Student: The target is a DUF2913 family protein from Klebsiella: MLDTFESQTTDQLGYFAWCALVALGLARQEGKATNQVSEHVFISNWLNKAWKDKRFPKSTAPELTGLIKRARAEGIAANLEKVLYALFKKCTRSIIEQSELFRLNFAIDGFKRYGWNTILTTARDWKVLTKCDPSMVEGNALIIDNKSLYSSFNDSGYLLKPLELKVFGDKAFFINLLKRFYLPVVATGDDSVFLLTPERTEYIRNTIIRSKLSDFHSAKIHSNTTLSLSSGIR

The starting design is a 118-residue nanobody: EVQLLESGGGEVQPGGSLRLSCAASGFTLSDYYMHWYRQAPGKQREWVSTIIGPSLKIYAESVKGRFTISRDNAKNTLYLQMSSLRAEDTAVYYCARSRSGPDDPDVWGQGTLVTVKP

Here is the predicted structure of the unmutated complex.
């Protein structure tokens, strides 16, 4: 599907731009990029090494090689940091500007594609399931109480309070798939229950809504979290 | 006409095995949640197992590891494979169907008797 291919490419470009911006930030902290010239040289070298080492997927090649050509042709006038930040903001806008409910529904479709059973129902209708521990269940399932779903999201689809997600089966896969849609979950005292929290998503969404071209960089979206799209990421 | 017809009940020794079948007619099994229930003499009907979709299987704690629920969509038939049978498994076994969850069956079979005798 063209939508699926296009969505994958956007994620990959966003990750590429993020890695470049993080590398520049680290170089500044280490004193290796202290002015416009040294920053330009650092980013240019980083881009060339990333290309040479085939660090990013083929889908990023047009953008990556275009930036290398631009860096050589324009020097510091290319303003590579601003270009990379705009690219990141554009790619983040396509995913993060969607509501948490939209992204959750998209993730649920993903779970279905991987053979999970997704059950959106009330606790009263599923007394057996709501009382089951993992030992009673075979297979992978994501279960969400409809009453909790309605009370946790506003009419625009933004998450207002933590939402319980009941999970049987491969929990690592569950966590990782939600993470790809920027839906972080936290464990609870119950091994089969996770909480979807609004804090990280709300922060990013508010940052993007308020920012112009450059404000996103100052919103402190600095994360030690690394998404593994390829092995050996710096 | 919507019907569920159980078969395969009988007498078996402790530790033995038995396979129950439930033939469905008038509807497609895969469109519904399918269940096994049982009722021992003088006791309330109790839930045994549920199958949801092709792969999600849920068992009462008392039968987990000994019973396996399954279905064959081409034959429109639900199964319960019972092994390591015990005296307390003696009951009339019913298959049932529901639209929205295991707590609201709308169609029941006539039942099949399973007797586990020493």
């Amino acid at each position: 599907m063209l939508d699926t291919f296009e969505s994958q490419t956007t994620d990959q470009l966003g990750y590429f731009a993020w890695c470049a911006l993080v590398a520049l930030g680290l170089a500044r902290q280490e004193g290796k990029a202290t002015n416009q010239v040294s920053e330009h040289v650092f980013i240019s070298n980083w881009l060339n090494k990333a290309w040479k080492d085939k660090r990013f997927p083929k889908s990023t090649a047009p953008e990556l090689t275009g930036l290398i050509k631009r860096a050589r042709a324009e020097g510091i006038a290319a303003n590579l940091e601003k270009v990379l930040y705009a690219l990141f903001k554009k790619c983040t806008r396509s995913i993060i500007e969607q509501s948490e409910l939209f992204r959750l529904n998209f993730a649920i479709d993903g779970f279905k594609r991987y053979g999970w059973n997704t059950i959106l129902t009330t606790a009263r209708d599923w007394k057996v399931l709501t009382k089951c521990d993992p030992s009673m269940v075979e297979g992978n399932a994501l279960i969400i109480d409809n009453k909790s779903l309605y009370s946790s999201f506003n009419d625009s689809g933004y998450l207002l309070k933590p939402l319980e997600l009941k999970v049987f089966g491969d929990k690592a896969f569950f966590i990782n798939l939600l993470k790809r849609f920027y839906l972080p979950v936290v464990a609870t005292g119950d091994d089969s229950v996770f909480l979807l929290t609004p804090e990280r998503t709300e922060y990013i969404r508010n940052t993007i809504i308020r920012s112009k071209l450059s404000d996103f960089h100052s919103a402190k979206i600095h994360s030690n979290t690394t998404l593994s799209l390829s092995s050996g990421i710096r | 006409e919507v019907q569920l017809l159980e078969s395969g009940g009988g007498e078996v020794q402790p530790g033995g095995s038995l396979r129950l079948s439930c033939a469905a007619s008038g509807f497609t099994l895969s469109d519904y949640y399918m269940h096994w229930y049982r009722q021992a003499p003088g006791k309330q009907r109790e839930w045994v197992s549920t199958i949801i979709g092709p792969s999600l299987k849920i068992y009462a704690e008392s039968v987990k590891g000994r019973f396996t629920i399954s279905r064959d969509n081409a034959k429109n038939t639900l199964y319960l494979q019972m092994s390591s049978l015990r005296a307390e498994d003696t009951a009339v076994y019913y298959c049932a169907r529901s639209r929205s969850g295991p707590d609201d069956p709308d169609v029941w079979g006539q039942g099949t008797l399973v007797t586990v005798k020493p």

How does it sit on the target?

Tutor: All structures and binding effects here are computed, not measured. Numbering runs sequentially along each chain, without an antibody scheme.

In the binder's CDR2, Ser55 hydrogen-bonds to target Asn117, Leu56 lies against target Asn117, Gly139 and Ala141, and Ile58 meets target Leu129. Binder Lys57 and Tyr59 pair backbone to backbone with target Glu138 and Met136, respectively. Binder Tyr33, Ile52 and Pro102 gather around target Trp126, while Asp103 in CDR3 hydrogen-bonds to the backbone of target Lys127. Framework residues Trp47 and Lys64 both touch target Met136.

Student: Does the mutant Tyr33→Val + Ile58→Phe + Tyr59→Val + Ser100→Val gain or lose affinity?

Tutor: It loses a great deal of predicted affinity, so the starting design remains the parent sequence, the best so far. No reliable pose emerges. Valine may cover target Trp126 less well than tyrosine, or phenylalanine may crowd target Leu129, but the replacements cannot be judged separately.

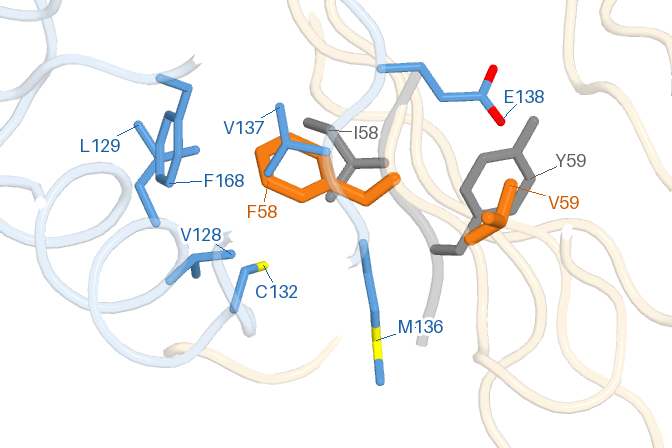
Ile58→Phe and Tyr59→Val near target Leu129, Met136 and Val137, with old side chains gray, new ones orange and target residues blue. Here and below, any dashes link polar atoms that lie close in one sampled model; only those that persist from model to model count as bonds in the text.

Student: Does Pro54→Arg + Arg99→Tyr weaken the interaction?

Tutor: Yes, it is predicted to weaken it sharply. Neither binder Pro54 in CDR2 nor Arg99 in CDR3 holds a steady target contact, and the mutant cannot be placed with confidence, so the contacts do not explain the loss.

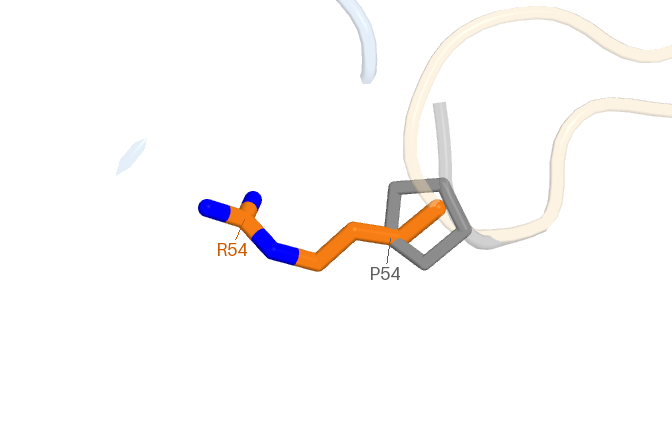
Pro54→Arg laid onto the parent's pose, with no target residue close enough to draw.

Student: Would Pro54→Arg + Leu56→Phe bind better or worse than the parent sequence?

Tutor: Far worse, by prediction. Phenylalanine puts a larger, rigid ring where leucine meets target Asn117, Gly139 and Ala141, and removing proline may loosen CDR2. Without a dependable pose, the cause stays open.

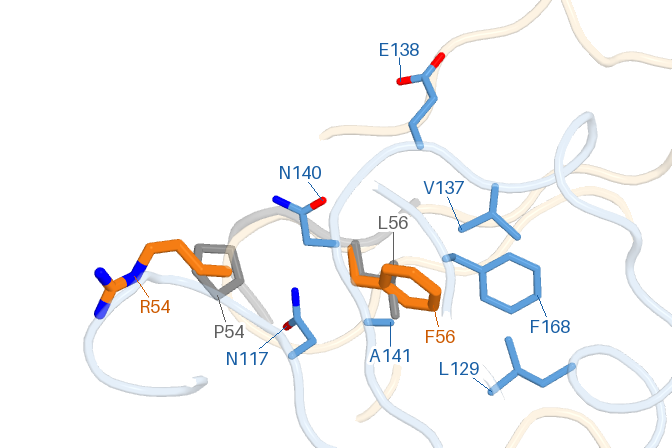
Leu56→Phe and Pro54→Arg laid onto the parent's pose, near target Asn117, Ala141 and Phe168.

Student: Does Gly101→Ser + Asp103→Gln improve recognition of the target?

Tutor: No, predicted recognition is about the same, and the parent sequence stays. Binder Gly101 only grazes target Asp125 and Trp126, whereas serine hydrogen-bonds to that aspartate through both backbone and side chain. Binder Gln103 trades the bond to target Lys127 for one to target Arg124 and rests against target Val128. The new contacts may simply offset the old.

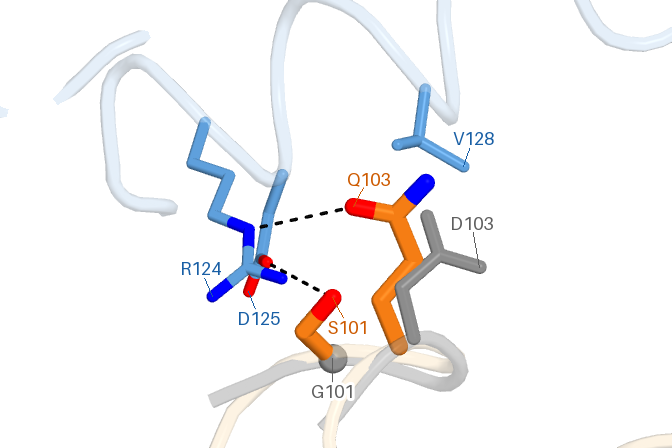
Asp103→Gln and Gly101→Ser beside target Arg124, Asp125 and Val128, with the old binder laid onto the new pose.

Student: Does Tyr33→Ala + Ser55→Lys + Leu56→Tyr + Ser100→Phe raise, lower or preserve binding?

Tutor: It lowers predicted binding greatly, leaving no trustworthy pose. Alanine removes the ring lying against target Trp126, and lysine may be too long to reproduce serine's hydrogen bond to target Asn117. The added aromatic bulk could also contribute.

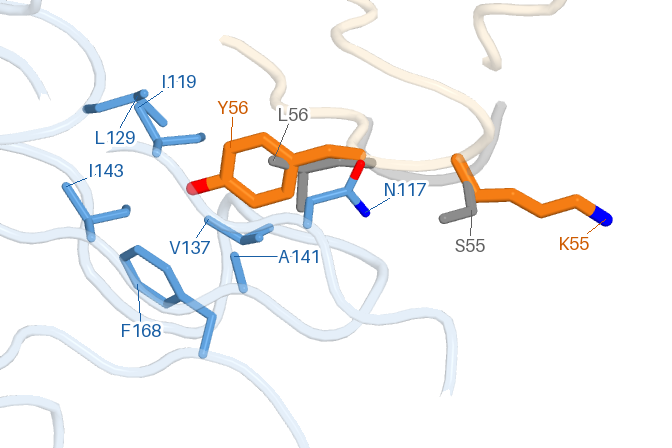
Leu56→Tyr and Ser55→Lys laid onto the parent's pose, near target Asn117, Ile119 and Phe168.

Student: Does Tyr33→Arg + Ile52→Trp + Ser55→Thr + Asp103→Gln gain or lose affinity?

Tutor: It is expected to lose heavily. Binder Tyr33 and Ile52 offer target Trp126 a largely nonpolar surface, which a new charge and a much bigger ring may disrupt. That is an inference, since the mutant's placement is uncertain.

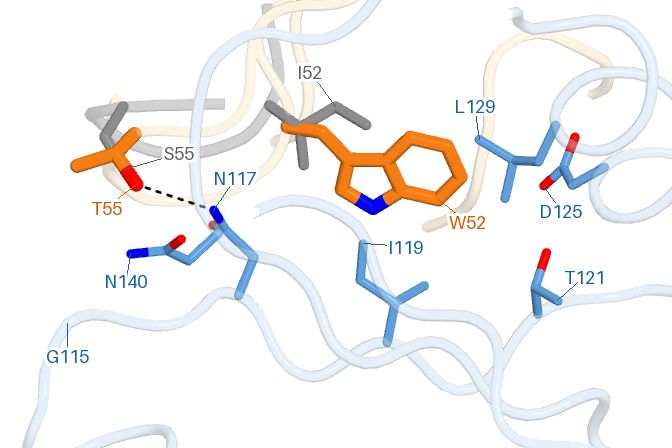
Ile52→Trp and Ser55→Thr with target Asn117, Ile119 and Asp125.

Student: Does Asp31→Asn + Pro54→Arg weaken the interaction?

Tutor: Yes, the modelled interaction weakens. The pair makes the binder more positive, but neither Asp31 in its CDR1 nor Pro54 touches the target steadily. With no convincing new pose, the contacts offer no explanation.

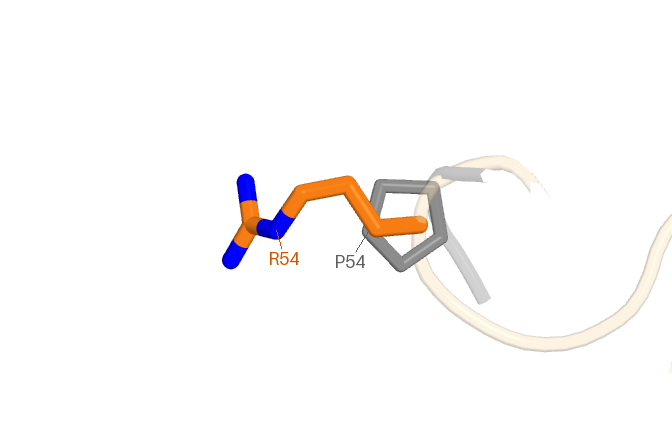
Pro54→Arg overlaid on the parent's pose, with no target residue within drawing range.

Student: Would Ile58→Thr + Ser100→Arg bind better or worse?

Tutor: Much worse, according to the prediction, and without a settled pose. Threonine offers target Leu129 less hydrophobic surface than isoleucine, while arginine adds bulk and charge where serine only brushes target Asp125 and Trp126. Either could be responsible.

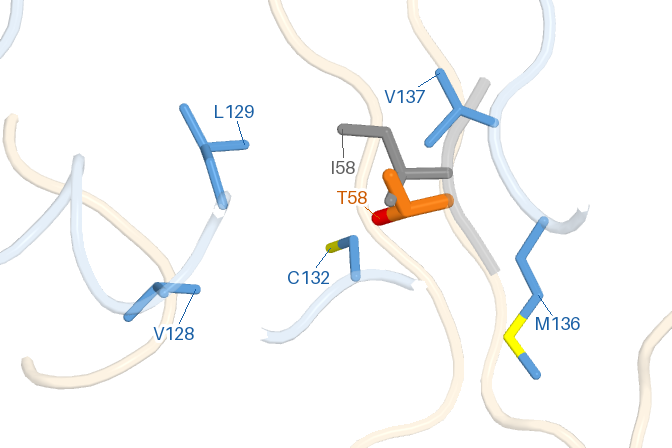
Ile58→Thr near target Leu129, Cys132 and Met136.

Student: Does Pro54→Arg + Leu56→Phe + Pro102→Leu + Asp103→Gln improve recognition?

Tutor: Yes, predicted recognition improves, and this mutant becomes the parent sequence. Binder Arg54 gains a backbone hydrogen bond to target Asn117. Binder Phe56 keeps leucine's contacts with target Asn117 and Ala141 and also reaches target Ile119, Val137, Ile143 and Phe168, a hydrophobic patch well suited to an aromatic ring.

In CDR3, Leu102 gives up proline's contact with target Trp126, lies against target Val128 and Leu129, and forms a backbone hydrogen bond to target Asp125. Unlike proline, leucine has a backbone NH to donate. Binder Gln103 again switches from target Lys127 to Arg124.

The same CDR2 pair fares badly alone, so its value appears to depend on the accompanying CDR3 replacements. No single replacement can take the credit.

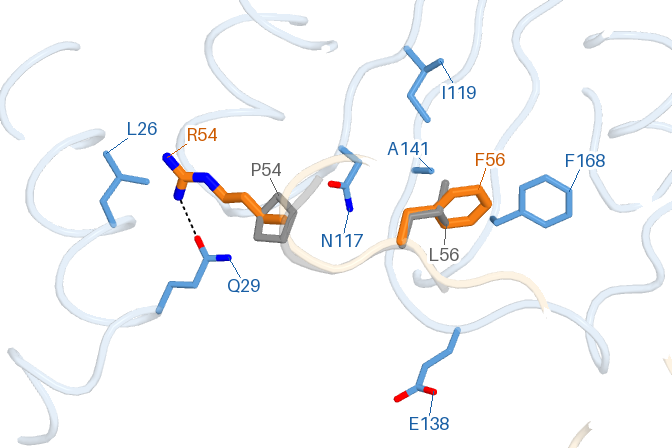
Leu56→Phe and Pro54→Arg near target Asn117, Ile119 and Phe168, with the old binder laid onto the new pose.

Student: Does Lys57→Glu + Tyr59→Phe + Leu102→Ser + Asp104→Tyr raise, lower or preserve binding?

Tutor: It lowers computed binding steeply relative to the new parent sequence. There, binder Asp104 forms a salt bridge with target Arg124, which tyrosine cannot replace. Serine also sheds the nonpolar bulk facing target Val128 and Leu129, and glutamate puts a like charge beside target Glu138. All are plausible costs, though no reliable pose confirms them.

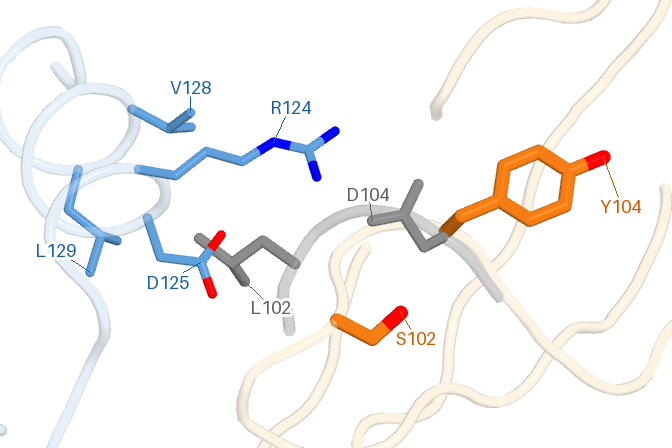
Leu102→Ser and Asp104→Tyr laid onto the parent's pose, beside target Arg124, Asp125, Val128 and Leu129.

Student: Does Tyr32→Val + Ile52→Val gain or lose affinity?

Tutor: Neither; predicted affinity is roughly conserved, and the replacements are not kept. In the parent sequence, Ile52 now rests on target Ile119, and the smaller valine does too. Binder Tyr32 only skims target Arg234, so losing that contact seems to cost little.

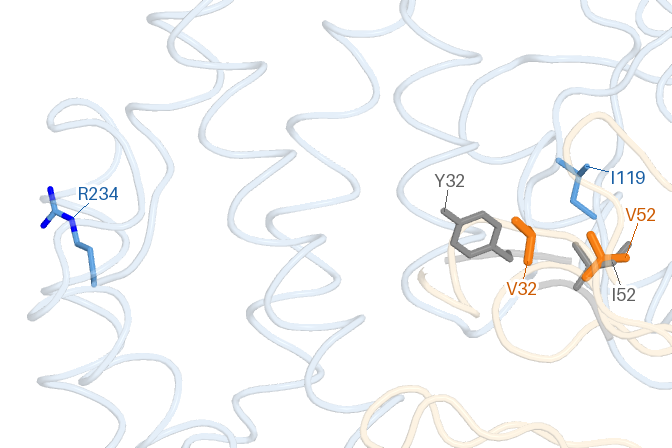
Ile52→Val and Tyr32→Val with target Ile119 and Arg234.

Student: Does Ile52→Pro + Arg54→Lys weaken the interaction?

Tutor: Yes, the prediction is far weaker. Proline still touches target Ile119, but binder residues 54 and 55 lose their backbone hydrogen bonds to target Asn117, while Phe56 picks one up. Binder Leu102 also leaves target Val128, although binder Gln103 gains a bond to target Asp125. Since lysine keeps the charge, a reshaped CDR2 backbone is a reasonable suspect, perhaps forced by proline.

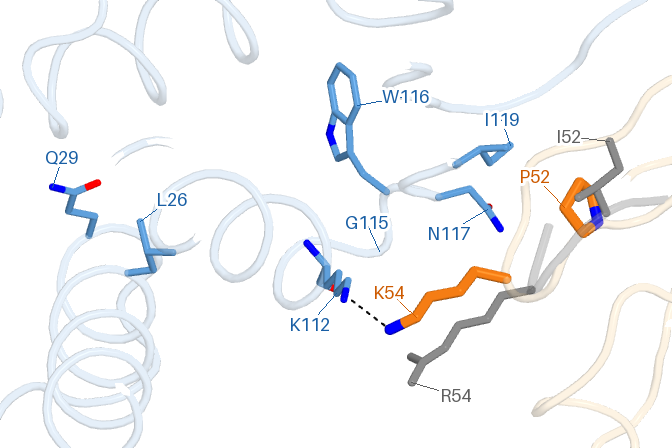
Arg54→Lys and Ile52→Pro near target Gln29, Asn117 and Ile119.

Student: Would Ile52→Val + Arg54→Leu + Phe56→Tyr + Asp104→His bind better or worse?

Tutor: It is modelled as far worse, with no clear placement. Tyrosine may push a hydroxyl into the hydrophobic patch that binder Phe56 occupies, and histidine removes the negative charge paired with target Arg124. The effect of binder Leu54 cannot be separated from these.

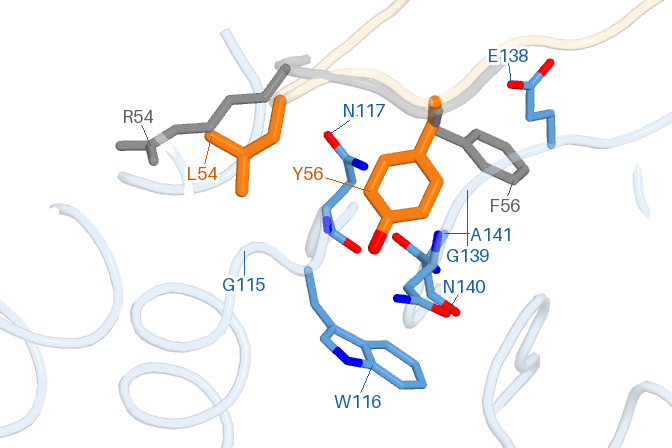
Phe56→Tyr and Arg54→Leu laid onto the parent's pose, near target Asn117, Gly139 and Ala141.

Student: Does Ile52→Val + Asp104→Asn improve recognition?

Tutor: No, predicted recognition worsens. Valine still meets target Ile119, but asparagine loses the salt bridge to target Arg124 and finds no steady partner. Binder Tyr33 also loses contact with target Ile233. Because Ile52→Val is tolerated alongside Tyr32→Val, the missing charge is the likelier cause.

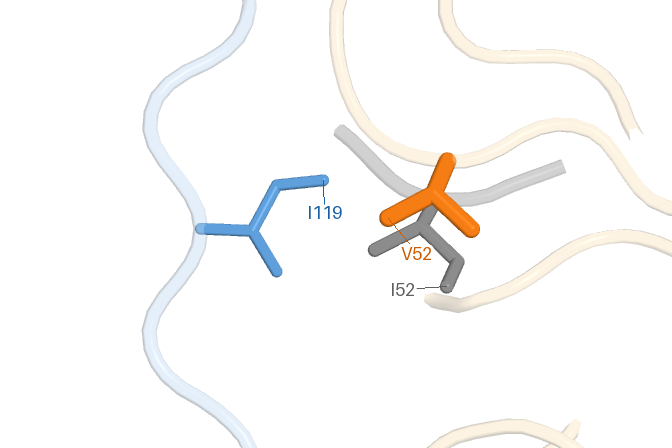
Ile52→Val beside target Ile119.

Student: Does Arg99→Tyr + Gly101→Ser raise, lower or preserve binding?

Tutor: It raises predicted binding, and both replacements join the parent sequence. Their own contacts explain little: binder Arg99 grazes target Arg234 and tyrosine has no steady partner, while serine, like glycine, only brushes target Asp125.

Elsewhere, binder Gln103 gains a hydrogen bond to target Asp125 and contact with target Val128. Binder Tyr33 leaves target Ile233, and binder Ser55 loses its backbone bond to target Asn117. The pair may act indirectly by adjusting CDR3. Each replacement also appears in an earlier mutant that brings no gain, so context probably matters.

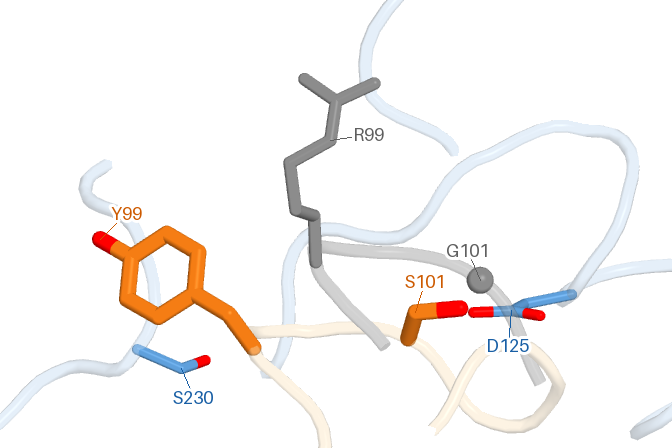
Gly101→Ser and Arg99→Tyr with target Asp125 and Ser230.

Student: Does Ser55→His + Ile58→Gln gain or lose affinity?

Tutor: It loses much of its predicted affinity and has no dependable pose, so the parent sequence stands. Histidine may not fit where the small serine hydrogen-bonds to target Asn117. Glutamine brings a polar amide where isoleucine lightly touches the target's nonpolar Leu129, Cys132, Met136 and Val137.

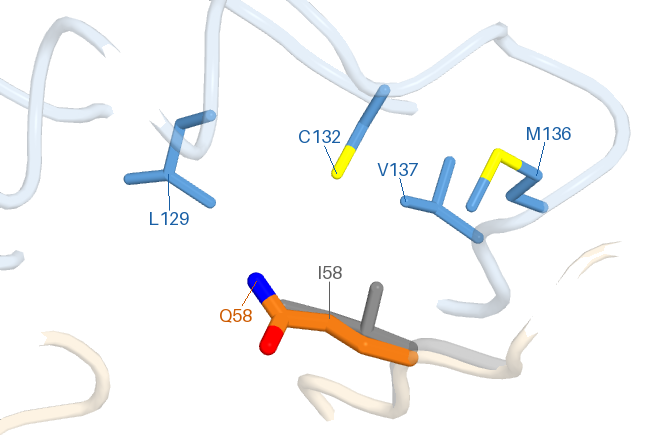
Ile58→Gln laid onto the parent's pose, near target Leu129, Cys132, Met136 and Val137.

Student: Which design is best overall?

Tutor: The one carrying Pro54→Arg + Leu56→Phe + Arg99→Tyr + Gly101→Ser + Pro102→Leu + Asp103→Gln. It is predicted to bind far better than the start, with moderate confidence in its interface. Its sequence is: EVQLLESGGGEVQPGGSLRLSCAASGFTLSDYYMHWYRQAPGKQREWVSTIIGRSFKIYAESVKGRFTISRDNAKNTLYLQMSSLRAEDTAVYYCARSYSSLQDPDVWGQGTLVTVKP

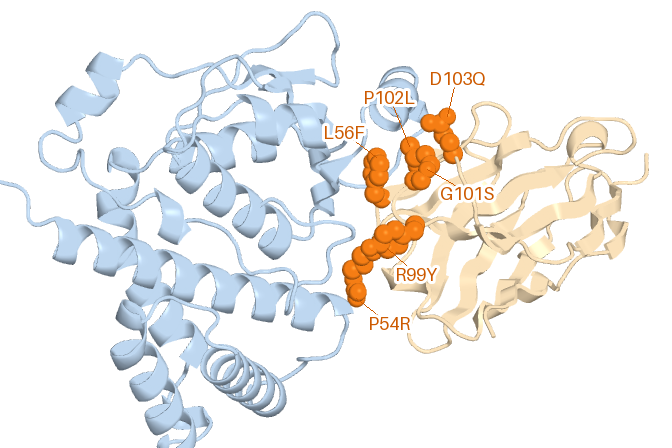
The whole final complex, with the target pale blue, the binder pale orange and side chains that differ from the start as orange spheres.

Student: What does this target want from a binder?

Tutor: The predictions favor CDR2 and CDR3 working together. In CDR2, they favor Phe56 on the hydrophobic patch around target Ile119 and Phe168, with isoleucine or valine at binder position 52. Binder Arg54 and the small Ser55 hydrogen-bond to target Asn117, and the arginine also touches target Glu30. Binder Lys57 and Tyr59 keep the backbone pairing with target Glu138 and Met136.

In CDR3, they favor nonpolar Leu102 against target Val128 and Leu129, polar Gln103 bonding to target Arg124 and Asp125, and negative Asp104 opposite target Arg124, with binder Tyr99 and Ser101 kept as a pair.

They disfavor mutants that remove the charge at binder position 104, put proline at 52, enlarge 55, or add polarity at 56, 58 or 102. These cautions all come from combined replacements, and a replacement that fares badly with one set of neighbors can belong to an improvement with another.